# An antibody Fv against a JAB domain: notes along the interface

The target is a JAB domain-containing protein from Actinomycetota; the sequence used may be one domain of a longer protein. The binder is an antibody Fv, a heavy-chain variable domain paired with a light-chain one.

Target sequence: MVVIPAEVRAQLVAHSEREAPNEACGLVLFREDRAQRYEPGRNAASSPYRFELEFDDPEIWFAEDDGYELAVFHSHVSAPARPSRTDVENIGLWEGKPYLVYSIHRDDLAAFRIEDGRIEELPVTR

Starting design, heavy chain then light chain: VH: QVQLQESGPGLVAPSQSLSITCTVSGFSLTSFAVNWVRQPPGKGLEWLGMILTRGTTRYNSALKSRLSISKDNSKSQVFLKMNSLHTDDTARYYCARANQPIISYWGQGTTVTVSS VL: DIVLTQSPASLSASVGETVTITCRASGNINNRLAWYQQKQGKSPQLLVYYASFLLDGVPSRFSGSGSGTQYSLKINSLQPDDFGSYYCQHFSYSSSTFGGGTKLEIK

Predicted starting complex, target first:
Amino acid sequence: MVVIPAEVRAQLVAHSEREAPNEACGLVLFREDRAQRYEPGRNAASSPYRFELEFDDPEIWFAEDDGYELAVFHSHVSAPARPSRTDVENIGLWEGKPYLVYSIHRDDLAAFRIEDGRIEELPVTR
Amino acid sequence: QVQLQESGPGLVAPSQSLSITCTVSGFSLTSFAVNWVRQPPGKGLEWLGMILTRGTTRYNSALKSRLSISKDNSKSQVFLKMNSLHTDDTARYYCARANQPIISYWGQGTTVTVSS
Amino acid sequence: DIVLTQSPASLSASVGETVTITCRASGNINNRLAWYQQKQGKSPQLLVYYASFLLDGVPSRFSGSGSGTQYSLKINSLQPDDFGSYYCQHFSYSSSTFGGGTKLEIK
């Protein structure tokens, strides 16, 4: 289970809408099970179908030294709030970590854990 | 404080297997990946592989057939095993934690000599 | 598989000089490159990540640059503590590779 406060959800939504029709991406910083902050990234792929997460200041990757757990976020314009086959195949070092997807068209935010090609949905609460 | 410490056999005969233990503290193996890197005497760094938070492993393709990485989260230990040793496997072996995906914390390393 | 070619393999310089070490990738790595310093008998230490960002505590006389397949580490006003070996590294979600290293000796 993950807790996404309304103000963090609003940031994810706003970023997704701003970047449409391209996928937005970024990092959600968790302490324990609760989202504390959203750090919007740049989608280096510049694509409506996939993302390559980059930051102008990648110091965010070291936020784990301050006690945060990092979770990747990306958006879909019309597809369901669920990882695509491509997302699963390219999971990389995000394997086993919380993975968030927001669908603009459906106004739906979902969280997952992905390992060995298997997707587990995590309940999202406010 | 993040720390990693390698413990290995020191001297191993050719054709035998190498086992090295990395004991970590200051972080959880369920939250961070651990990498293995080696350095032969007087030579450069060679990435061997890594184990991800949920136990998935990735290996250097040239060495994959001889390598096995595993861990015990409850003991805060990561294990490297290498089979069919050659004298060319003489090196200092490091374990290192990544701040996704960047390696930023290294152990001291442990020297393994492969010799008759 | 990405191959990293570092040059030079070794160099000597005096305190106060500026030196540049290069790292060339066999294909585009999109700034997914780090630089490490390794002093004699010590573990490597991260200096630069994502091609150009200094780790906190690294002196500002170090700088990284480059894009695509060509990357550089520059050290301005070389100090005695800067001698040692330097490695570039390409990192990805599935693998990692190191360059061959550059040994920097202080005259």

Residues are numbered sequentially along each chain, so antibody numbers here are not Kabat or IMGT numbers. Every structure and every binding effect described below comes from computation; none has been measured in a laboratory.

The starting design has no reliably predicted way of sitting on the target. Its loops can be named, but not what they touch. Each step tries one or more mutations on the best design so far, which at the outset is this one.

## Light-chain CDR-L2

Step 1 makes the light-chain mutation p.Tyr50Arg, in CDR-L2. What Tyr50 touches is unknown, because the complex is not confidently placed. The mutation swaps an aromatic ring for a long, positively charged chain.

The calculation disfavors it, and the best design so far stays unchanged. The arginine version has no dependable pose either, so no contact explains the result. Losing the aromatic surface is one possible reason.

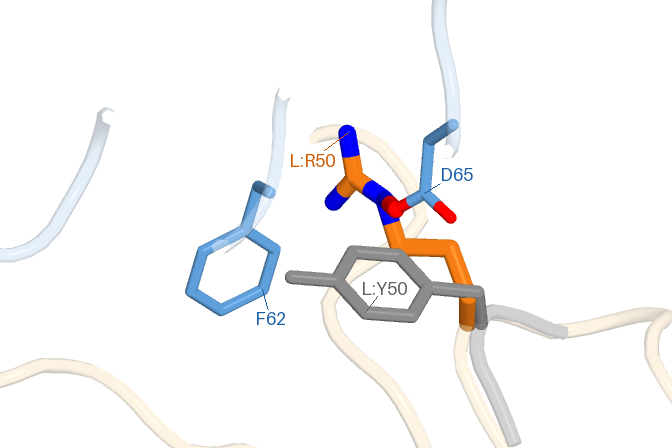
Light-chain p.Tyr50Arg, with the old side chain in gray, the new one in orange and target residues Phe62 and Asp65 in blue. Here and below, any dashes link polar atoms that lie close in one sampled model; a bond that most other predictions lack is treated as absent in the text.

## Heavy-chain loops and their light-chain neighbors

Step 2 combines three heavy-chain mutations, p.Leu52Tyr/p.Ala98Ser/p.Ile102His. Position 52 is in CDR-H2; 98 and 102 are in CDR-H3. The old contacts are still unresolved. All three changes add polarity, and two replace greasy side chains with polar rings.

The triple mutant is expected to be a weaker binder, so it is set aside. With no trustworthy pose before or after, the loss cannot be pinned on any one mutation. A plausible reading is that nonpolar surface is missed at one or more of these positions.

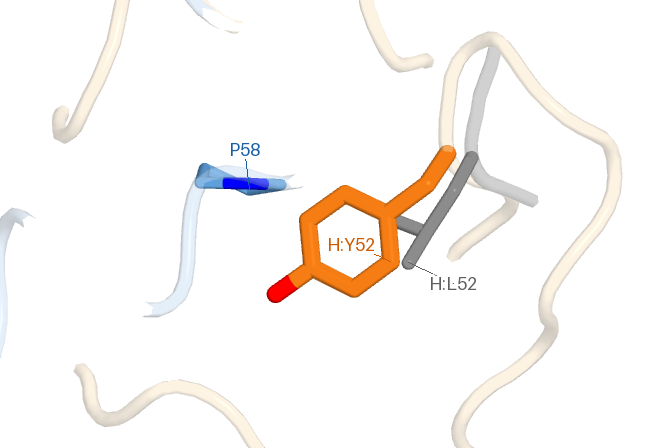
Heavy-chain p.Leu52Tyr, shown with target residue Pro58.

Step 3 joins heavy-chain p.Ser31Asn/p.Tyr105Glu, in CDR-H1 and CDR-H3, to light-chain p.Tyr93Gln in CDR-L3. None of the old residues has a contact that can be stated. Two tyrosines are removed, one of them for a negative charge.

Predicted affinity is lower, and the best design so far carries on without these changes. The new side chains cannot be placed with confidence, but the loss of two aromatic rings may contribute.

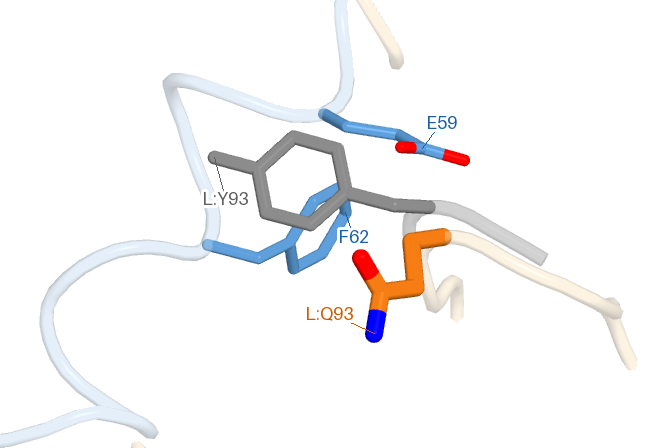
Light-chain p.Tyr93Gln, shown with target residues Glu59 and Phe62.

Step 4 puts two large aromatics into heavy-chain CDR-H2, p.Thr53Tyr/p.Thr56Tyr. The threonines they replace are small and polar, with contacts still unknown.

This pair makes a poorer predicted binder and is not kept. The pose remains uncertain, so the contacts do not tell why; the added bulk may simply be hard to fit.

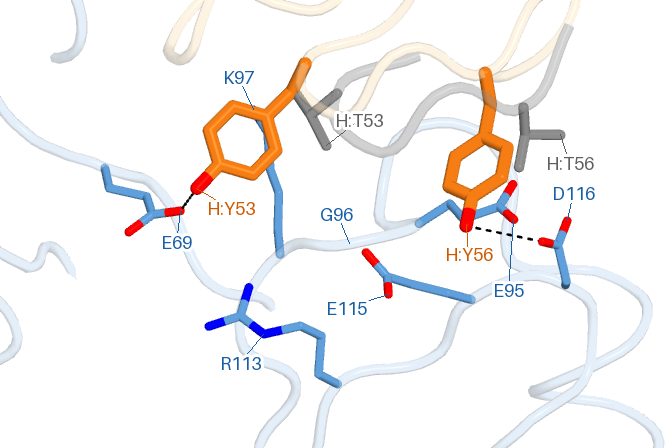
Heavy-chain p.Thr53Tyr/p.Thr56Tyr, shown with target residues Glu69, Glu95, Gly96, Lys97, Arg113, Glu115 and Asp116.

Step 5 tries heavy-chain p.Arg54Trp/p.Asn99Met, one mutation in CDR-H2 and one in CDR-H3. A charged residue becomes a large aromatic, and a polar one becomes a flexible, nonpolar chain. Neither original residue has a known partner.

The combination is predicted to diminish binding, leaving the best design so far in place. Again there is no settled pose to consult. Both mutations discard polar groups, which may matter, but their effects are not separated.

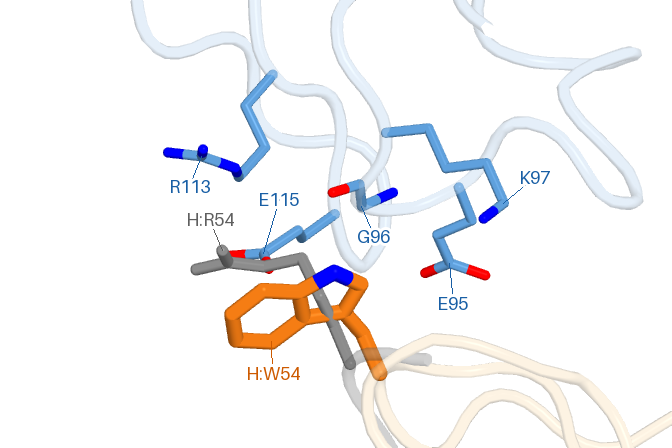
Heavy-chain p.Arg54Trp, shown with target residues Glu95, Gly96, Lys97, Arg113 and Glu115.

Step 6 pairs heavy-chain p.Thr56Ile in CDR-H2 with light-chain p.Arg32Ile in CDR-L1. Both new side chains are nonpolar, and the second removes a positive charge. The old contacts remain undefined.

The calculation sees almost no difference, and the mutations are not carried forward. Without a reliable pose, it is unclear whether neither mutation matters or two effects cancel.

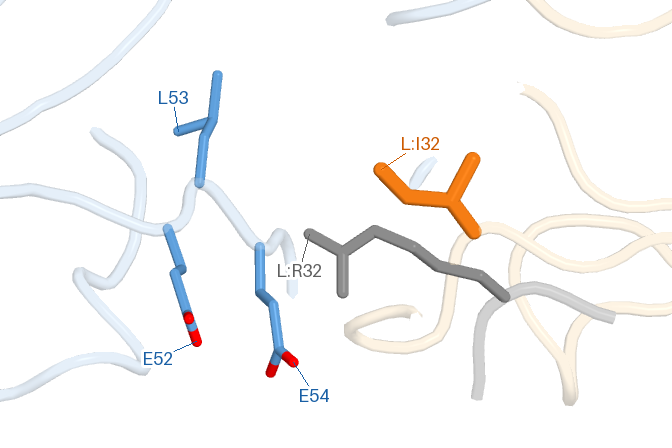
Light-chain p.Arg32Ile, shown with target residues Glu52, Leu53 and Glu54.

## The middle of heavy-chain CDR-H3

Step 7 makes heavy-chain p.Gln100His/p.Ser104Arg, both in CDR-H3. Glutamine gives way to an aromatic, polar ring, and small serine to a long positive chain. What the old pair touches is not known.

This version is favored by the calculation and becomes the best design so far. It also brings a pose clear enough to read. His100 packs against the target's Trp61, Glu64, Leu93, Trp94 and Lys97, and hydrogen-bonds to Glu64 and Lys97. Arg104 lies against Phe62 and forms a salt bridge with Asp65. A positive chain suits an acidic partner, though the gain belongs to the pair as tested.

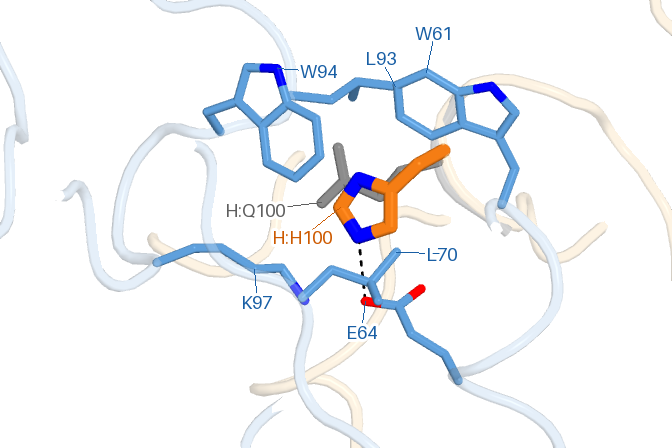
Heavy-chain p.Gln100His, shown with target residues Trp61, Glu64, Leu70, Leu93, Trp94 and Lys97.

## CDR-H1 and CDR-H2, with a light-chain change in CDR-L3

Step 8 combines heavy-chain p.Ala33His/p.Arg54Ala with light-chain p.Ser92Gly. Ala33, in CDR-H1, only grazes the target's Leu93. Arg54, in CDR-H2, packs on Gly96, Arg113 and Glu115; it has a salt bridge to Glu115 but also sits near the like charge of Arg113. Light-chain Ser92, in CDR-L3, has no lasting contact.

Predicted affinity is much higher, and all three mutations are carried forward. The His33 side chain now hydrogen-bonds to the backbone of Leu93 and packs against that residue. Ala54 rests on Glu95 and Glu115, while Gly92 makes only slight contact with Leu93. Elsewhere, the backbone of His100 gains a hydrogen bond to Glu64, and heavy-chain Pro101 shifts its packing from Leu93 to Trp61. Light-chain Arg32 loses its packing and salt bridge with Glu52.

The new polar and packing contacts of His33 may help, as may relief of the charge clash at Arg113. The step does not divide the credit.

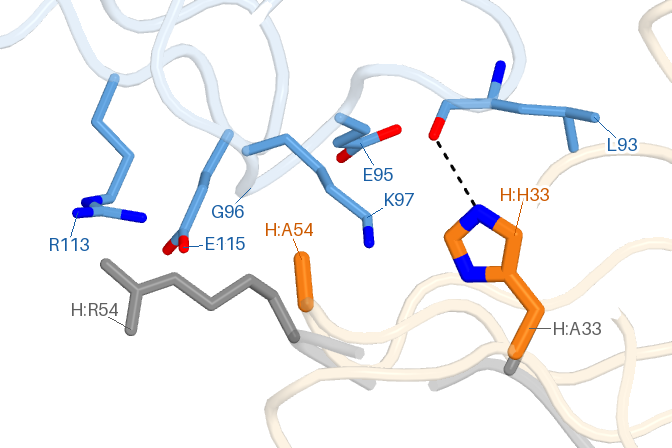
Heavy-chain p.Arg54Ala/p.Ala33His, shown with target residues Leu93, Glu95, Gly96, Lys97, Arg113 and Glu115.

## CDR-H3, the CDR-H2 tip and the light-chain framework

Step 9 makes heavy-chain p.His100Asn/p.Tyr105Phe in CDR-H3. His100 packs on Trp61, Leu93 and Trp94, and its backbone hydrogen-bonds to Glu64. Tyr105 packs on Asp65 and hydrogen-bonds to it.

The double mutant is a poorer predicted binder, so His100 and Tyr105 stay. Asn100 reaches the backbone of Leu93 with a hydrogen bond and packs there, but no longer covers the two tryptophans. Phe105 hardly meets Asp65. Packing is also lost between heavy-chain Leu52 and Leu93, heavy-chain Ala54 and Glu95, and light-chain Tyr49 and Glu59. The lost aromatic packing and the missing tyrosine hydroxyl are both plausible causes.

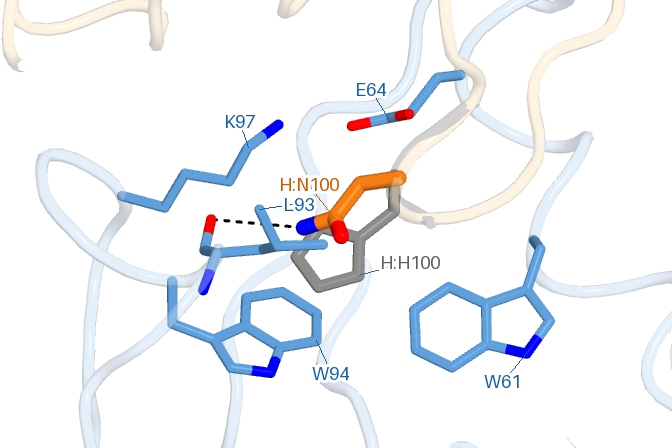
Heavy-chain p.His100Asn, shown with target residues Trp61, Glu64, Leu93, Trp94 and Lys97.

Step 10 is a single heavy-chain mutation, p.Thr53Val, in CDR-H2. Thr53 lies at the fringe of Glu95, Gly96 and Lys97, with only light contact. Valine is similar in size but lacks the hydroxyl.

The mutation is predicted to boost binding and joins the best design so far. Val53 packs on Gly96 and Lys97, which suggests that a compact nonpolar side chain suits this spot better than a polar one.

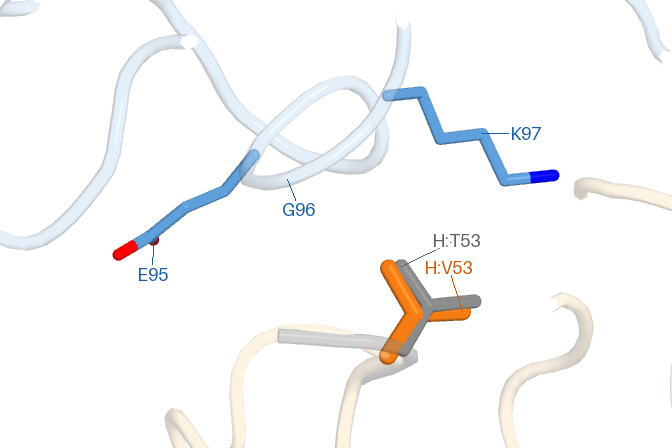
Heavy-chain p.Thr53Val, shown with target residues Glu95, Gly96 and Lys97.

Step 11 tests light-chain p.Tyr49Asn alone. Tyr49 is a framework residue, yet it packs on Pro58, Glu59 and Phe62 of the target.

The asparagine version is expected to be a weaker binder, and Tyr49 is retained. Asn49 keeps only Phe62. On the heavy chain, Arg97 loses its salt bridge with Asp65, Ile102 no longer packs on Trp61, and Asn99 moves its packing from Phe62 to Glu64. The small polar side chain probably cannot replace tyrosine's broad aromatic surface.

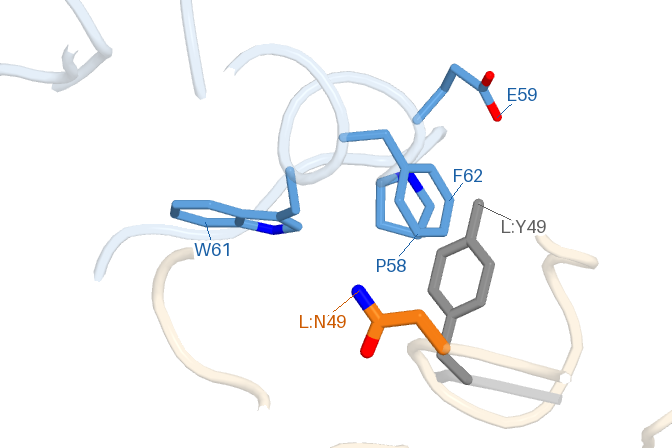
Light-chain p.Tyr49Asn, shown with target residues Pro58, Glu59, Trp61 and Phe62.

Step 12 makes heavy-chain p.Thr56Asn/p.Pro101Ala, in CDR-H2 and CDR-H3. Thr56 packs on Glu95 and hydrogen-bonds to it; Pro101 packs on Trp61.

This pair is favored by the calculation and becomes the best design so far. Asn56 preserves both kinds of contact with Glu95. Ala101 gives up Trp61 for a faint touch on Leu93, and Tyr105 loses its hydrogen bond to Asp65. Contacts alone do not explain the improvement, and the two mutations are not tested apart.

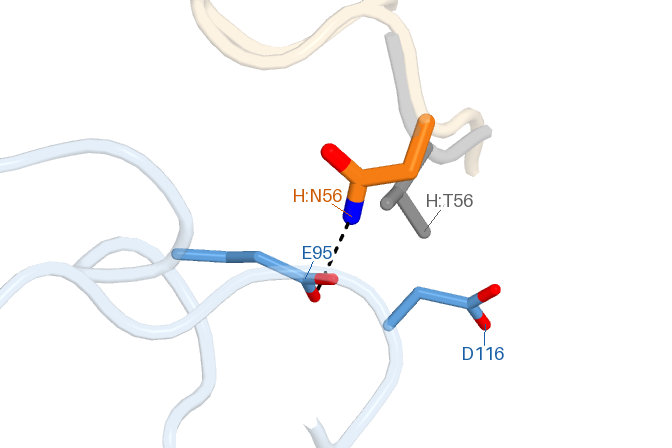
Heavy-chain p.Thr56Asn, shown with target residues Glu95 and Asp116.

## Nonpolar heavy-chain contacts and the light-chain edge

Step 13 joins heavy-chain p.Leu52Phe/p.Ile102Leu to light-chain p.Asn30Asp. Leu52, in CDR-H2, packs on Leu93. Ile102, in CDR-H3, packs on Trp61 and Phe62. Asn30, in CDR-L1, makes only a marginal contact with Glu54.

Predicted affinity is lower, and none of the three is kept. Phe52 still packs on Leu93, but Leu102 holds only Phe62. Asp30 sits near Glu52, an unhelpful pairing of negative charges that may add to the loss. Heavy-chain Met50 also stops packing on Leu93, and Asn56 loses its hydrogen bond to Glu95, although Tyr105 regains one to Asp65.

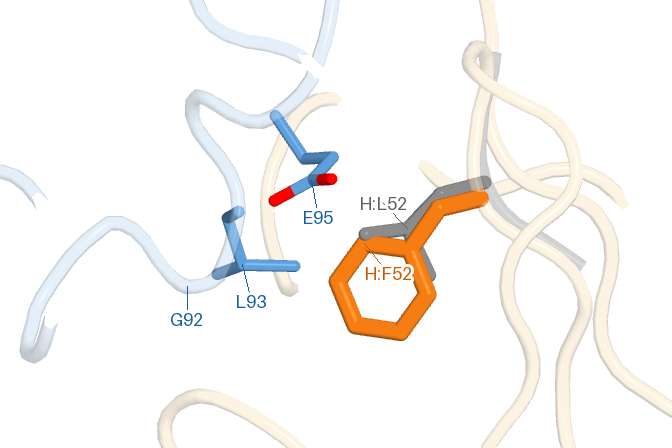
Heavy-chain p.Leu52Phe, shown with target residues Gly92, Leu93 and Glu95.

Step 14 adds a hydroxyl to a light-chain CDR-L2 ring with p.Phe53Tyr. Phe53 packs on Asp57 and Pro58.

The two versions are predicted to bind about equally well, so Phe53 remains. Tyr53 keeps Pro58 and hydrogen-bonds through its side chain to the backbone of Asp56, but loses its packing on Asp57. That exchange may explain the near tie.

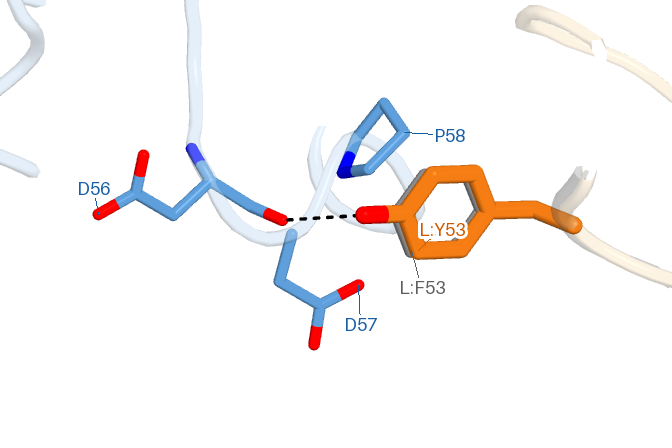
Light-chain p.Phe53Tyr, shown with target residues Asp56, Asp57 and Pro58.

## The complete interface

The best design overall is the one reached at step 12. Its predicted interface is confident, and its predicted affinity is far higher than that of the starting design.

Final design, heavy chain then light chain: VH: QVQLQESGPGLVAPSQSLSITCTVSGFSLTSFHVNWVRQPPGKGLEWLGMILVAGNTRYNSALKSRLSISKDNSKSQVFLKMNSLHTDDTARYYCARANHAIIRYWGQGTTVTVSS VL: DIVLTQSPASLSASVGETVTITCRASGNINNRLAWYQQKQGKSPQLLVYYASFLLDGVPSRFSGSGSGTQYSLKINSLQPDDFGSYYCQHFGYSSSTFGGGTKLEIK

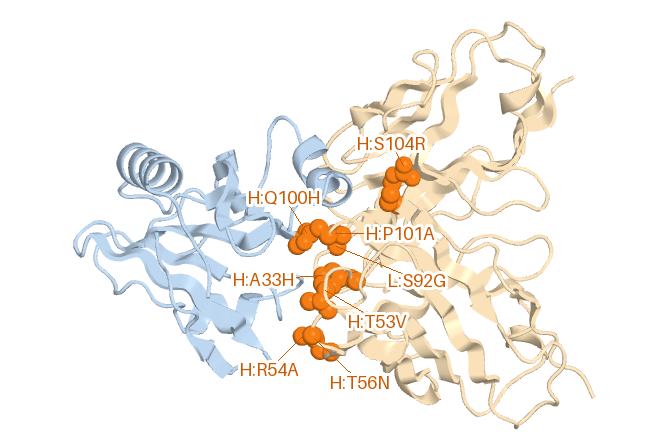
The whole final complex, with the target in pale blue, the binder in pale orange and the side chains that differ from the start as orange spheres.

## What this target wants from a binder

The predictions favor a binder that covers two neighboring surfaces: the helical patch around Pro58, Trp61 and Phe62, and the loop from Leu93 to Lys97.

On the helical patch, they favor broad, mostly nonpolar contact. Light-chain Tyr49 has the clearest support, since asparagine alone is worse there. Tyrosine also beats arginine at light-chain 50, where the final pose places it on Pro58 and Trp61; nearby acids do not make every positive charge welcome. Light-chain 53 accepts phenylalanine or tyrosine. Heavy-chain Ile102 bridges Trp61 and Phe62, and its histidine and leucine replacements appear only in losing combinations.

On the loop, a compact nonpolar residue suits heavy-chain 53: valine alone improves on threonine. Histidine at heavy-chain 33 and 100, alanine at 54 and asparagine at 56 all belong to favored combinations, so their separate worth is unproven. Leucine at heavy-chain 52 is the safer choice, as tyrosine and phenylalanine both arrive in weaker combinations.

Around the acidic residues, heavy-chain Arg97 pairs with Asp65 in the final pose, while Arg104 packs on Phe62. Tyrosine at heavy-chain 105 looks worth keeping, with the caution that glutamate and phenylalanine were never tested there alone. Extra negative charge near Glu52 is best avoided, as are small polar replacements for the aromatic residues that cover the helix.